# Substitutions in a minibinder against a SnoaL-like protein

The target was a SnoaL-like domain-containing protein from Alphaproteobacteria.

Target sequence: MASNRLKESRRVTFKLADYEFGSLRTPEELAIIRACEETFIAFCDFMDMGEVEKAMSLHVEDVVLYDAGRSEPMTGRALMLERMKKVRFSYPGRRTLHTPTNFRFHQVNGSEAECRVVISLYDLVKMPEGKGIGRYSTELLGYAAEEVRFVPENGFWRFHTRKVQFLAGMKQLPNGTMPGDLPWNE

Starting binder: NEELIKAIDENPERYARLFYPEPGFMIPITGNKELDKKIYDALDALPVPDEKEILDKVKEILRS

The predicted pose of the binder on its target:
Amino acid sequence: MASNRLKESRRVTFKLADYEFGSLRTPEELAIIRACEETFIAFCDFMDMGEVEKAMSLHVEDVVLYDAGRSEPMTGRALMLERMKKVRFSYPGRRTLHTPTNFRFHQVNGSEAECRVVISLYDLVKMPEGKGIGRYSTELLGYAAEEVRFVPENGFWRFHTRKVQFLAGMKQLPNGTMPGDLPWNE
Amino acid sequence: NEELIKAIDENPERYARLFYPEPGFMIPITGNKELDKKIYDALDALPVPDEKEILDKVKEILRS
């Protein structure tokens, strides 16, 4: 309980206050929701494929990304592109797999959509030399969550603001480091 | 920090993969938020690092 006060930056955007879930969405709302989901899924696919420029094209020019693990937000699509290219710095035999789930939209209209999403990130590692080509093992690197605002731009729903935080990961270090910033434990 | 450096040296390929700079997946390395942010900020400043450069930078900061 006492440690949860140090995590206030994560708590406000993941409320489950919309327990009104189960009401029918309008056709317009459903279309917007599906377009936003497809934009997020496309981002994940492009990143997994190493198509960083295509992934960044899904963002408005003045997008802002807030990352709880960094000191400063990334402002602007051009800066994000330059930074995201480093994520694809090659380690031979490495692949990623982003699996977004649990989309929860809490604001949807013709001007904007806001949602929460949880992402599982897997590291797909090619088996050691002497194994068959294309053989990969899998390792879950962790879960992250995003709070995302999408806006319409030229008939497409694009990322306007992204807030990203690490939720949980495997215990990987001998000093017992644990991910202790789970928002639902507050 | 010496146990962490030893672990990195014993399996450098694994740790280079884990020090992934993708937003939202900056794994807590030491558990100290200020030190972890310093580490990831330093990695972000590298132009196009390879595995060795990543590990060397992390170990440099851990030793300081």
């Amino acid at each position: 309980m006492a440690s949860n006060r140090l995590k206030e930056s994560r708590r406000v955007t993941f409320k489950l206050a919309d327990y009104e879930f189960g009401s029918l969405r309008t056709p317009e709302e459903l279309a917007i929701i599906r377009a936003c989901e497809e934009t997020f899924i496309a981002f994940c696919d492009f990143m997994d494929m190493g198509e960083v420029e295509k992934a960044m094209s899904l963002h408005v020019e003045d997008v802002v990304l807030y990352d709880a693990g960094r000191s400063e937000p990334m402002t602007g699509r051009a800066l994000m592109l330059e930074r995201m290219k480093k994520v694809r710095f090659s380690y031979p035999g490495r692949r990623t797999l982003h699996t977004p789930t649990n989309f929860r939209f809490h604001q949807v209209n013709g001007s904007e959509a806001e949602c929460r999403v949880v992402i599982s990130l897997y590291d797909l590692v090619k088996m050691p030399e002497g194994k068959g080509i294309g053989r990969y093992s899998t390792e879950l690197l962790g879960y992250a969550a995003e709070e995302v605002r999408f806006v319409p731009e030229n008939g497409f729903w694009r990322f306007h603001t992204r807030k990203v935080q690490f939720l949980a990961g495997m215990k990987q270090l001998p000093n017992g480091t644990m991910p202790g910033d789970l928002p639902w434990n507050e | 920090n010496e146990e962490l450096i030893k672990a990195i040296d014993e399996n450098p390929e694994r740790y280079a993969r884990l020090f992934y700079p993708e937003p939202g997946f900056m794994i807590p390395i030491t558990g100290n938020k200020e030190l972890d942010k310093k580490i990831y900020d330093a990695l972000d400043a590298l132009p196009v690092p390879d595995e060795k450069e990543i590990l060397d930078k992390v170990k440099e900061i851990l030793r300081s």

All structures and binding effects here were predicted by computation, and none was measured.

## p.Tyr40Glu

This substitution in binder helix 3 ranked far better and became the parent. Tyr40 had only grazed the target's Gly69. Glutamate lay against target Arg70 and hydrogen-bonded to both the backbone and side chain of Ser71. A carboxylate probably suited this polar loop, with its positive arginine, better than an aromatic ring. The binder's Phe25 and Met26 also gained backbone hydrogen bonds to target Asp67.

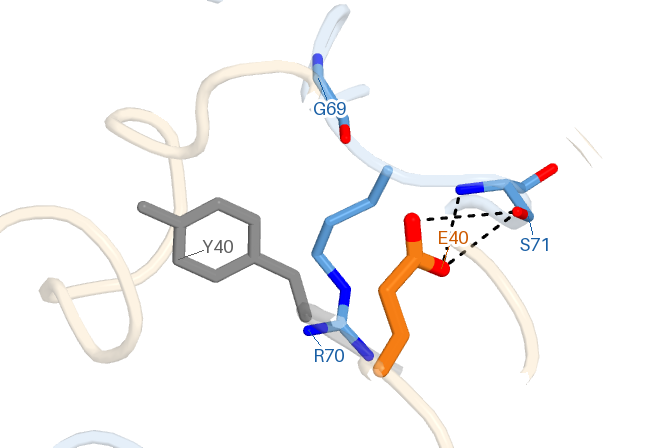
Position 40 with tyrosine (old, gray) and glutamate (new, orange) beside target Gly69, Arg70 and Ser71 (blue). These views use one predicted model apiece and draw its polar contacts as dashes; only those that persist from model to model count as bonds in the text.

## p.Glu22Asp

A large predicted loss followed, and the parent stayed. From a binder loop, Glu22 had contacted the target's Met47 and hydrogen-bonded to His98. With aspartate, the binder could not be placed reliably. Aspartate keeps the charge but is one methylene shorter, which suggests that reach mattered here.

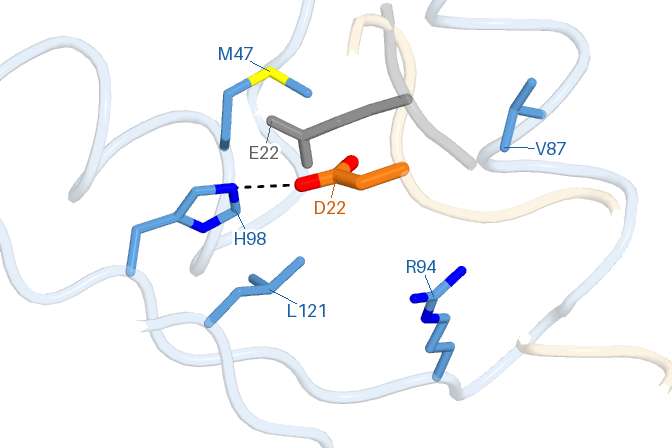
p.Glu22Asp near target Met47, Val87, Arg94, His98 and Leu121.

## p.Leu18Met + p.Glu22Leu

The double mutant ranked far worse and was dropped. Leu18, in binder helix 2, had merely brushed target Leu173, while Glu22 supplied the hydrogen bond to target His98, which a leucine side chain cannot make. That is a plausible cause, but the mutant's binding mode was uncertain and the substitutions were not separated.

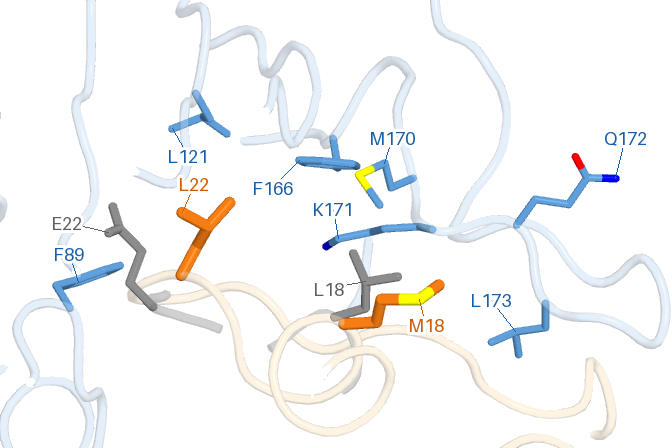
p.Leu18Met + p.Glu22Leu with target Leu121, Phe166, Lys171 and Leu173.

## p.Met26Ala + p.Asp50Asn

This pair gave a predicted gain and was carried forward. In the binder loop, Ala26 kept methionine's backbone hydrogen bond to target Asp67 and its contacts with Gly69 and Arg70, so a long side chain seemed unnecessary. Binder position 50 skimmed target Ser90 before and after. The contacts did not explain the gain or show which substitution produced it.

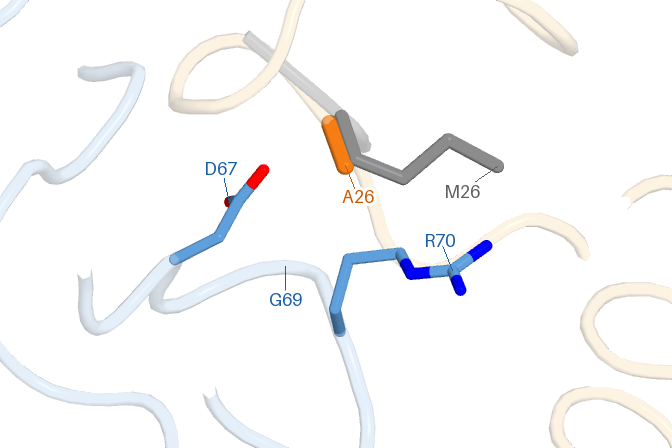
p.Met26Ala beside target Asp67, Gly69 and Arg70.

## p.Tyr20Lys + p.Ala26Lys

With these two loop lysines, the design ranked far worse and was discarded. Binder Tyr20 had rested against the target's Lys86, Val87, Ser90 and Tyr91, and Ala26 against Gly69 and Arg70. No dependable complex emerged for the mutant. Losing the ring or bringing positive charge near Lys86 and Arg70 could have been responsible.

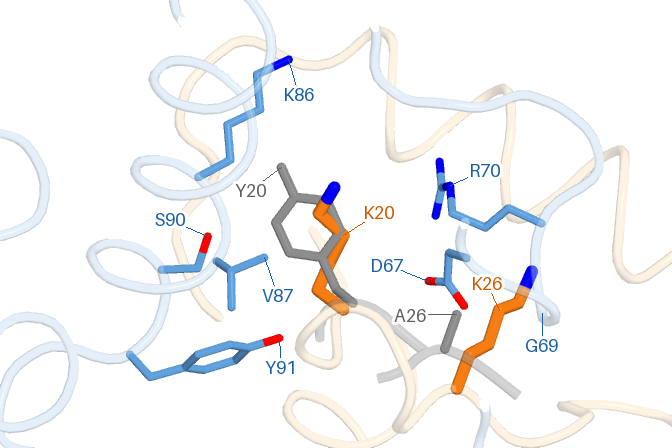
p.Tyr20Lys + p.Ala26Lys among target Asp67, Arg70, Lys86, Val87 and Tyr91.

## p.Ala7Leu + p.Arg17Asp + p.Gly24Val + p.Lys33Ile

The predicted loss was large, so none of these was kept. Binder Ala7 had touched target Pro174, Arg17 had formed a salt bridge with target Asp123, and the Gly24 backbone had hydrogen-bonded to target Asp67. Binder Lys33 had no consistent partner. The mutant's placement was unresolved. Charge reversal at 17 and crowding at 24 were both reasonable suspects, but neither was tested alone.

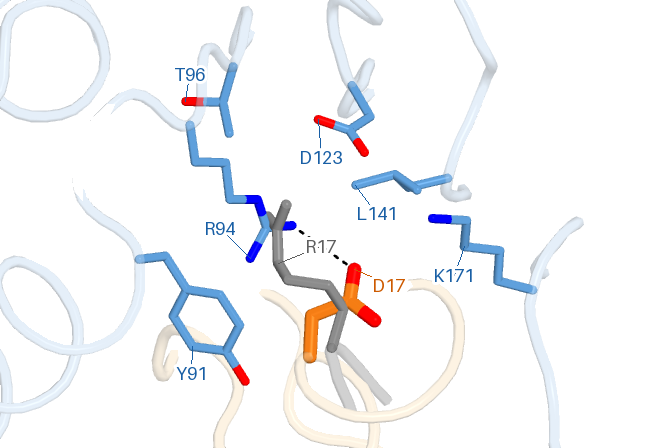
p.Arg17Asp near target Tyr91, Arg94 and Asp123.

## p.Ile27Arg

This mutant ranked far worse, leaving the parent in place. Ile27, in the binder loop, had nestled against the target's Phe166, Leu173 and Pro179. Arginine left no trustworthy model of the complex, probably because this nonpolar patch offered little compensation for burying a charge.

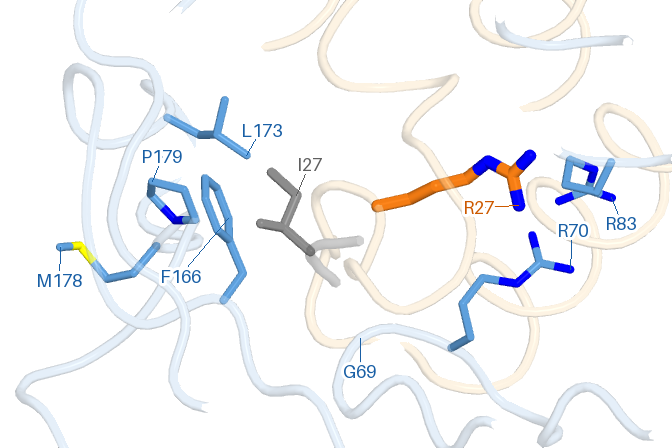
p.Ile27Arg overlaid on the parent's pose, with target Arg70, Phe166, Leu173 and Pro179.

## p.Pro47Arg

Arginine here brought a predicted loss and was not retained. Pro47, in the loop after binder helix 3, had lightly touched target Lys86, whereas arginine found no lasting partner. Proline's rigidity may have helped shape the loop, and a positive charge may have been unwelcome near the lysine.

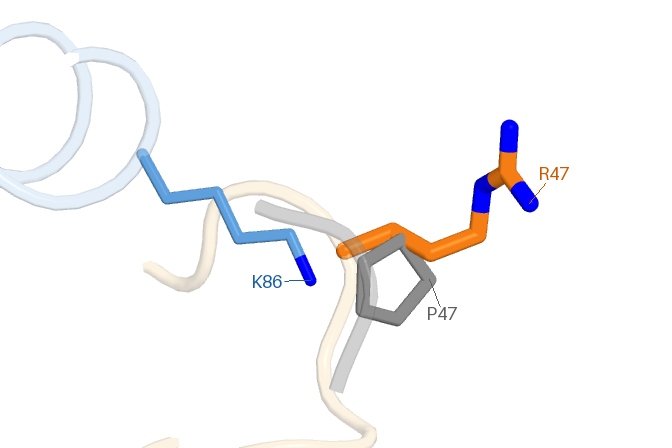
p.Pro47Arg beside target Lys86.

## p.Glu13Asp + p.Phe25Val + p.Ala26Met + p.Asn50Asp

The combination ranked far worse and was set aside. Binder Phe25 had reached the target's His98, Leu121, Ala144 and Phe166. Valine kept only Phe166 and lost the backbone hydrogen bond to Asp67. In binder helix 2, Asp13 lacked glutamate's salt bridge to target Arg94. The other substitutions reversed the earlier favorable pair. An underfilled pocket at 25 probably contributed, though its share could not be isolated.

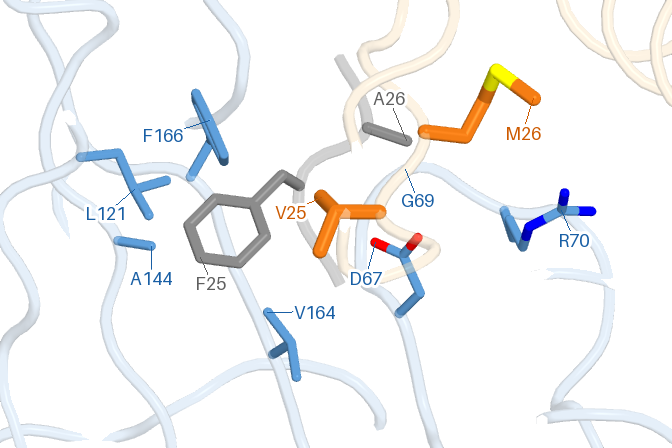
p.Phe25Val + p.Ala26Met with target Asp67, Arg70, Leu121, Ala144 and Phe166.

## p.Val48Tyr

Tyrosine at this binder loop position ranked better, making a new parent. Valine had contacted only the target's Phe89. Tyrosine kept that contact, extended along Lys85 and Lys86, and hydrogen-bonded to Glu82. Lysine side chains have nonpolar stems, so the ring probably gained useful surface along this target helix while its hydroxyl found a polar partner.

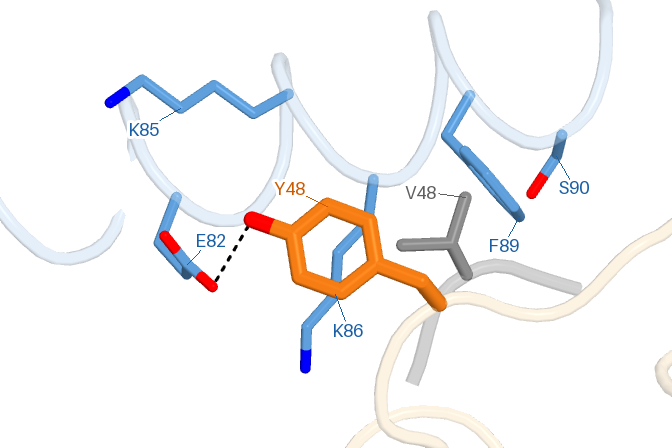
p.Val48Tyr against target Glu82, Lys85, Lys86 and Phe89.

## p.Arg14Asn + p.Pro23Leu

Together these produced a predicted loss and went no further. In binder helix 2, Asn14 retained little of arginine's contact with target Lys171. In the loop, Leu23 kept proline's contacts with target Met74, Arg83 and Met84 but traded Leu65 for Met80. Losing proline's backbone constraint may have mattered, although either substitution could have been responsible.

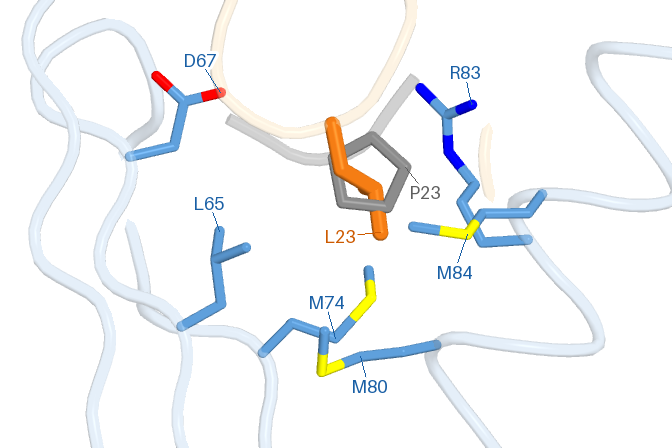
p.Pro23Leu among target Leu65, Met74, Met80, Arg83 and Met84.

## p.Glu40Tyr

Restoring the starting tyrosine ranked worse, so glutamate remained. The ring still met target Arg70, but the hydrogen bonds to Ser71 disappeared. This supported the inference that binder position 40 benefited from polar bonding to the loop more than from bulk.

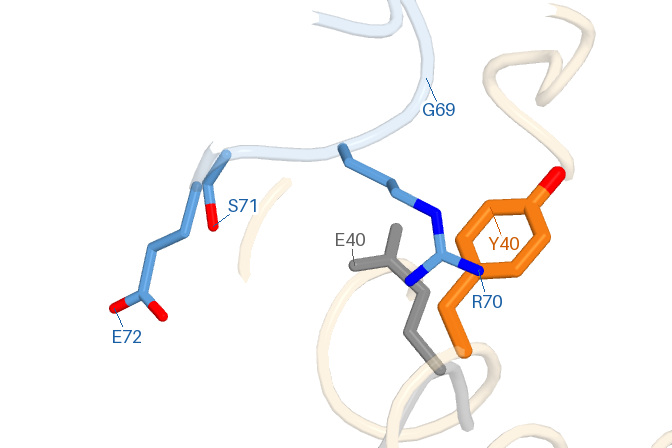
p.Glu40Tyr beside target Gly69, Arg70, Ser71 and Glu72.

## p.Tyr48Lys

The outcome was a predicted loss, and the parent kept its tyrosine. Like valine before it, binder Lys48 contacted only target Phe89, giving up Lys85, Lys86 and the hydrogen bond to Glu82. A flexible, positive side chain was probably a poor substitute for a ring beside those lysines.

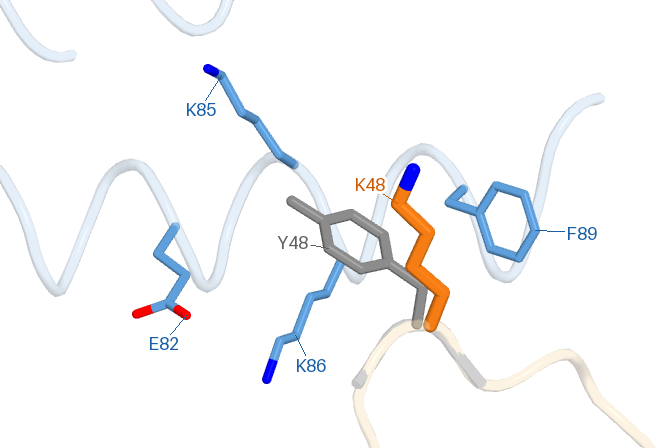
p.Tyr48Lys near target Glu82, Lys85, Lys86 and Phe89.

## p.Thr30Ser

The ranking was essentially unchanged, and the parent stood. Both threonine and serine in this binder loop made only glancing contact with target Asn175 and Thr177, so threonine's extra methyl group appeared to add little.

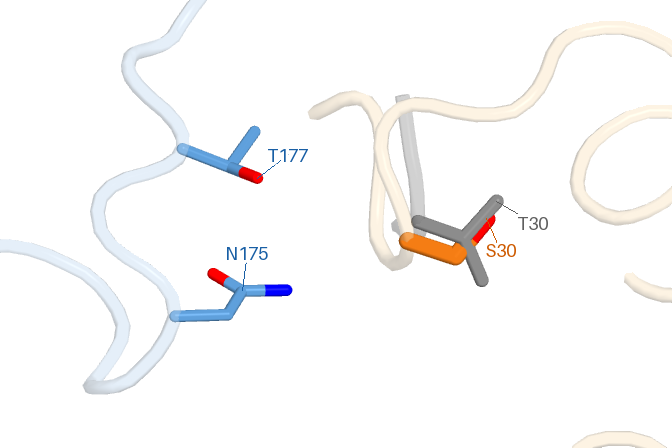
p.Thr30Ser near target Asn175 and Thr177.

## p.Leu4Ser + p.Arg14Ala + p.Arg17Lys + p.Thr30Ser

This mutant ranked better and replaced the parent. Binder Ser4, in helix 1, gave up contact with target Pro174, and Ala14 with target Lys171, while Ser30 had no regular partner. Binder Lys17 preserved the salt bridge to target Asp123 and the contact with Tyr91, still close to the like-charged Arg94. Removing Arg14 may have eased repulsion from Lys171, but the contacts offered no clear explanation. Only p.Thr30Ser had been tried alone, with a neutral result.

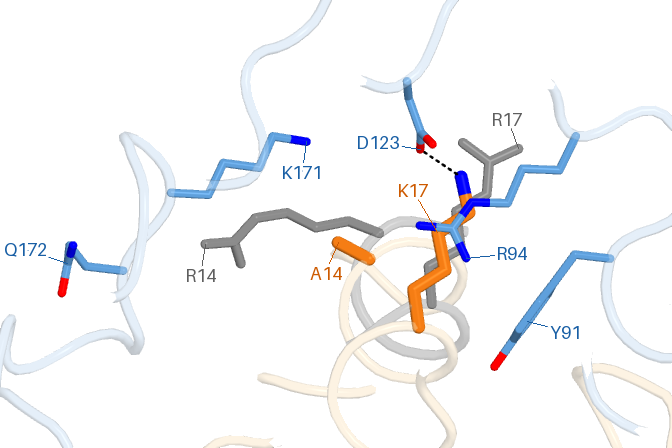
p.Arg14Ala + p.Arg17Lys with target Tyr91, Arg94, Asp123 and Lys171.

## p.Ser30Leu

Leucine caused a large predicted loss, so serine was kept. Neither side chain held a persistent contact with the target, and although binder Glu22 lost touch with target Met47, the contacts hardly explained so large an effect. Since threonine and serine had ranked alike, the binder loop may have needed a small polar residue for its own shape.

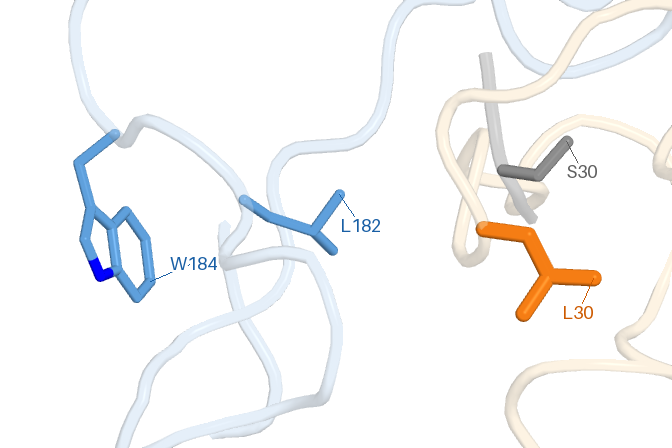
p.Ser30Leu with target Leu182 and Trp184.

## p.Tyr20Phe

Removing this hydroxyl made no appreciable difference to the ranking, and the parent was retained. Binder Phe20 lost contact with target Ser90 but still lay against Arg83, Lys86 and Val87 and kept the backbone hydrogen bond to Tyr91. The ring, it seemed, did the side chain's work.

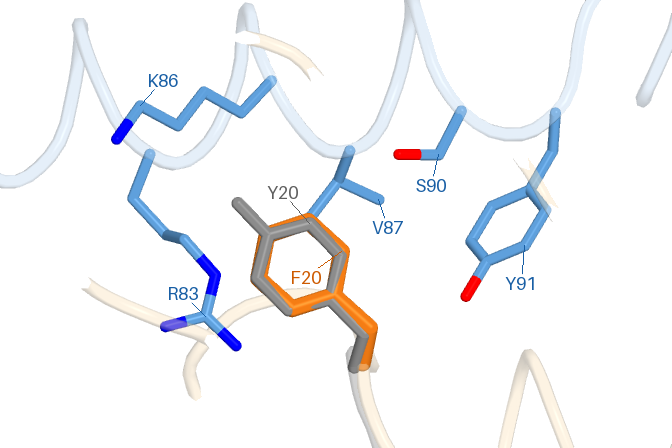
p.Tyr20Phe against target Arg83, Lys86, Val87, Ser90 and Tyr91.

## p.Glu40Asn

Asparagine ranked worse and was not adopted. It touched target Arg70 but lost the hydrogen bonds to Ser71, and binder Ala26 lost its backbone bond to target Asp67. Polarity alone was apparently insufficient: asparagine lacks both glutamate's length and its charge.

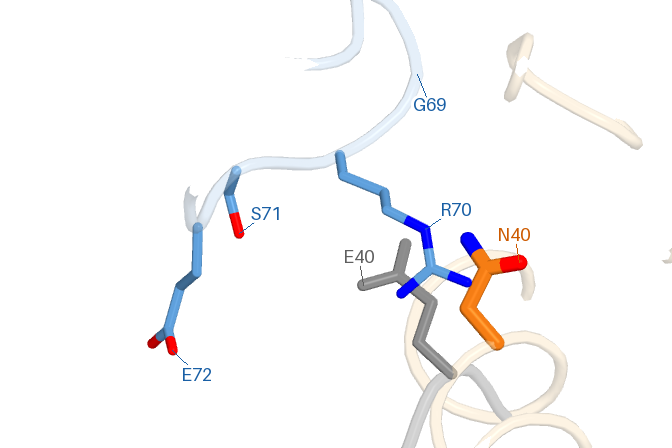
p.Glu40Asn beside target Gly69, Arg70, Ser71 and Glu72.

## The final design and the target's preferences

The best design carried p.Leu4Ser + p.Arg14Ala + p.Arg17Lys + p.Met26Ala + p.Thr30Ser + p.Tyr40Glu + p.Val48Tyr + p.Asp50Asn. It ranked far better than the start, with a confidently predicted interface.

Final binder: NEESIKAIDENPEAYAKLFYPEPGFAIPISGNKELDKKIEDALDALPYPNEKEILDKVKEILRS

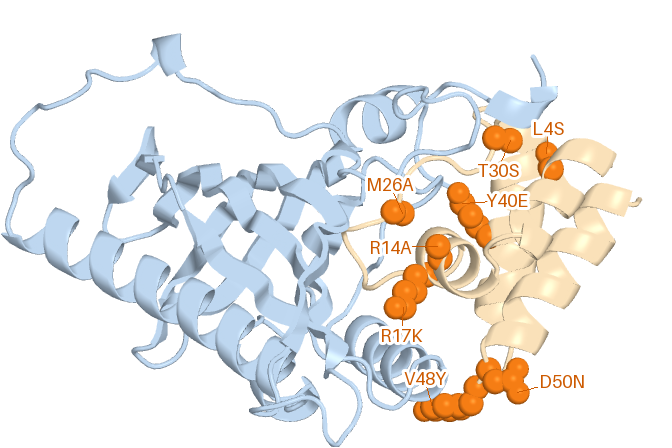
The final complex, with the target pale blue, the binder pale orange and the substituted side chains as orange spheres.

The predictions favored an interface centered on binder residues 20 to 28. They preferred an aromatic ring at 20 against the target helix, glutamate at 22 to reach target His98, and nonpolar isoleucine at 27 against target Phe166 and Pro179. The binder backbone at 24 to 26 hydrogen-bonded to target Asp67. Pro23, Gly24, the pocket-filling Phe25, the small Ala26 and a positive residue at 17 facing target Asp123 also looked worth keeping, though they were changed only in combinations.

Beyond that loop, the predictions favored binder Glu40 for target Arg70 and Ser71, binder Tyr48 along target Lys85, Lys86 and Phe89, and serine or threonine at binder position 30. They argued against shortening Glu22, putting tyrosine or asparagine at 40, placing leucine at 30, or introducing positive side chains at 27, 47 or 48.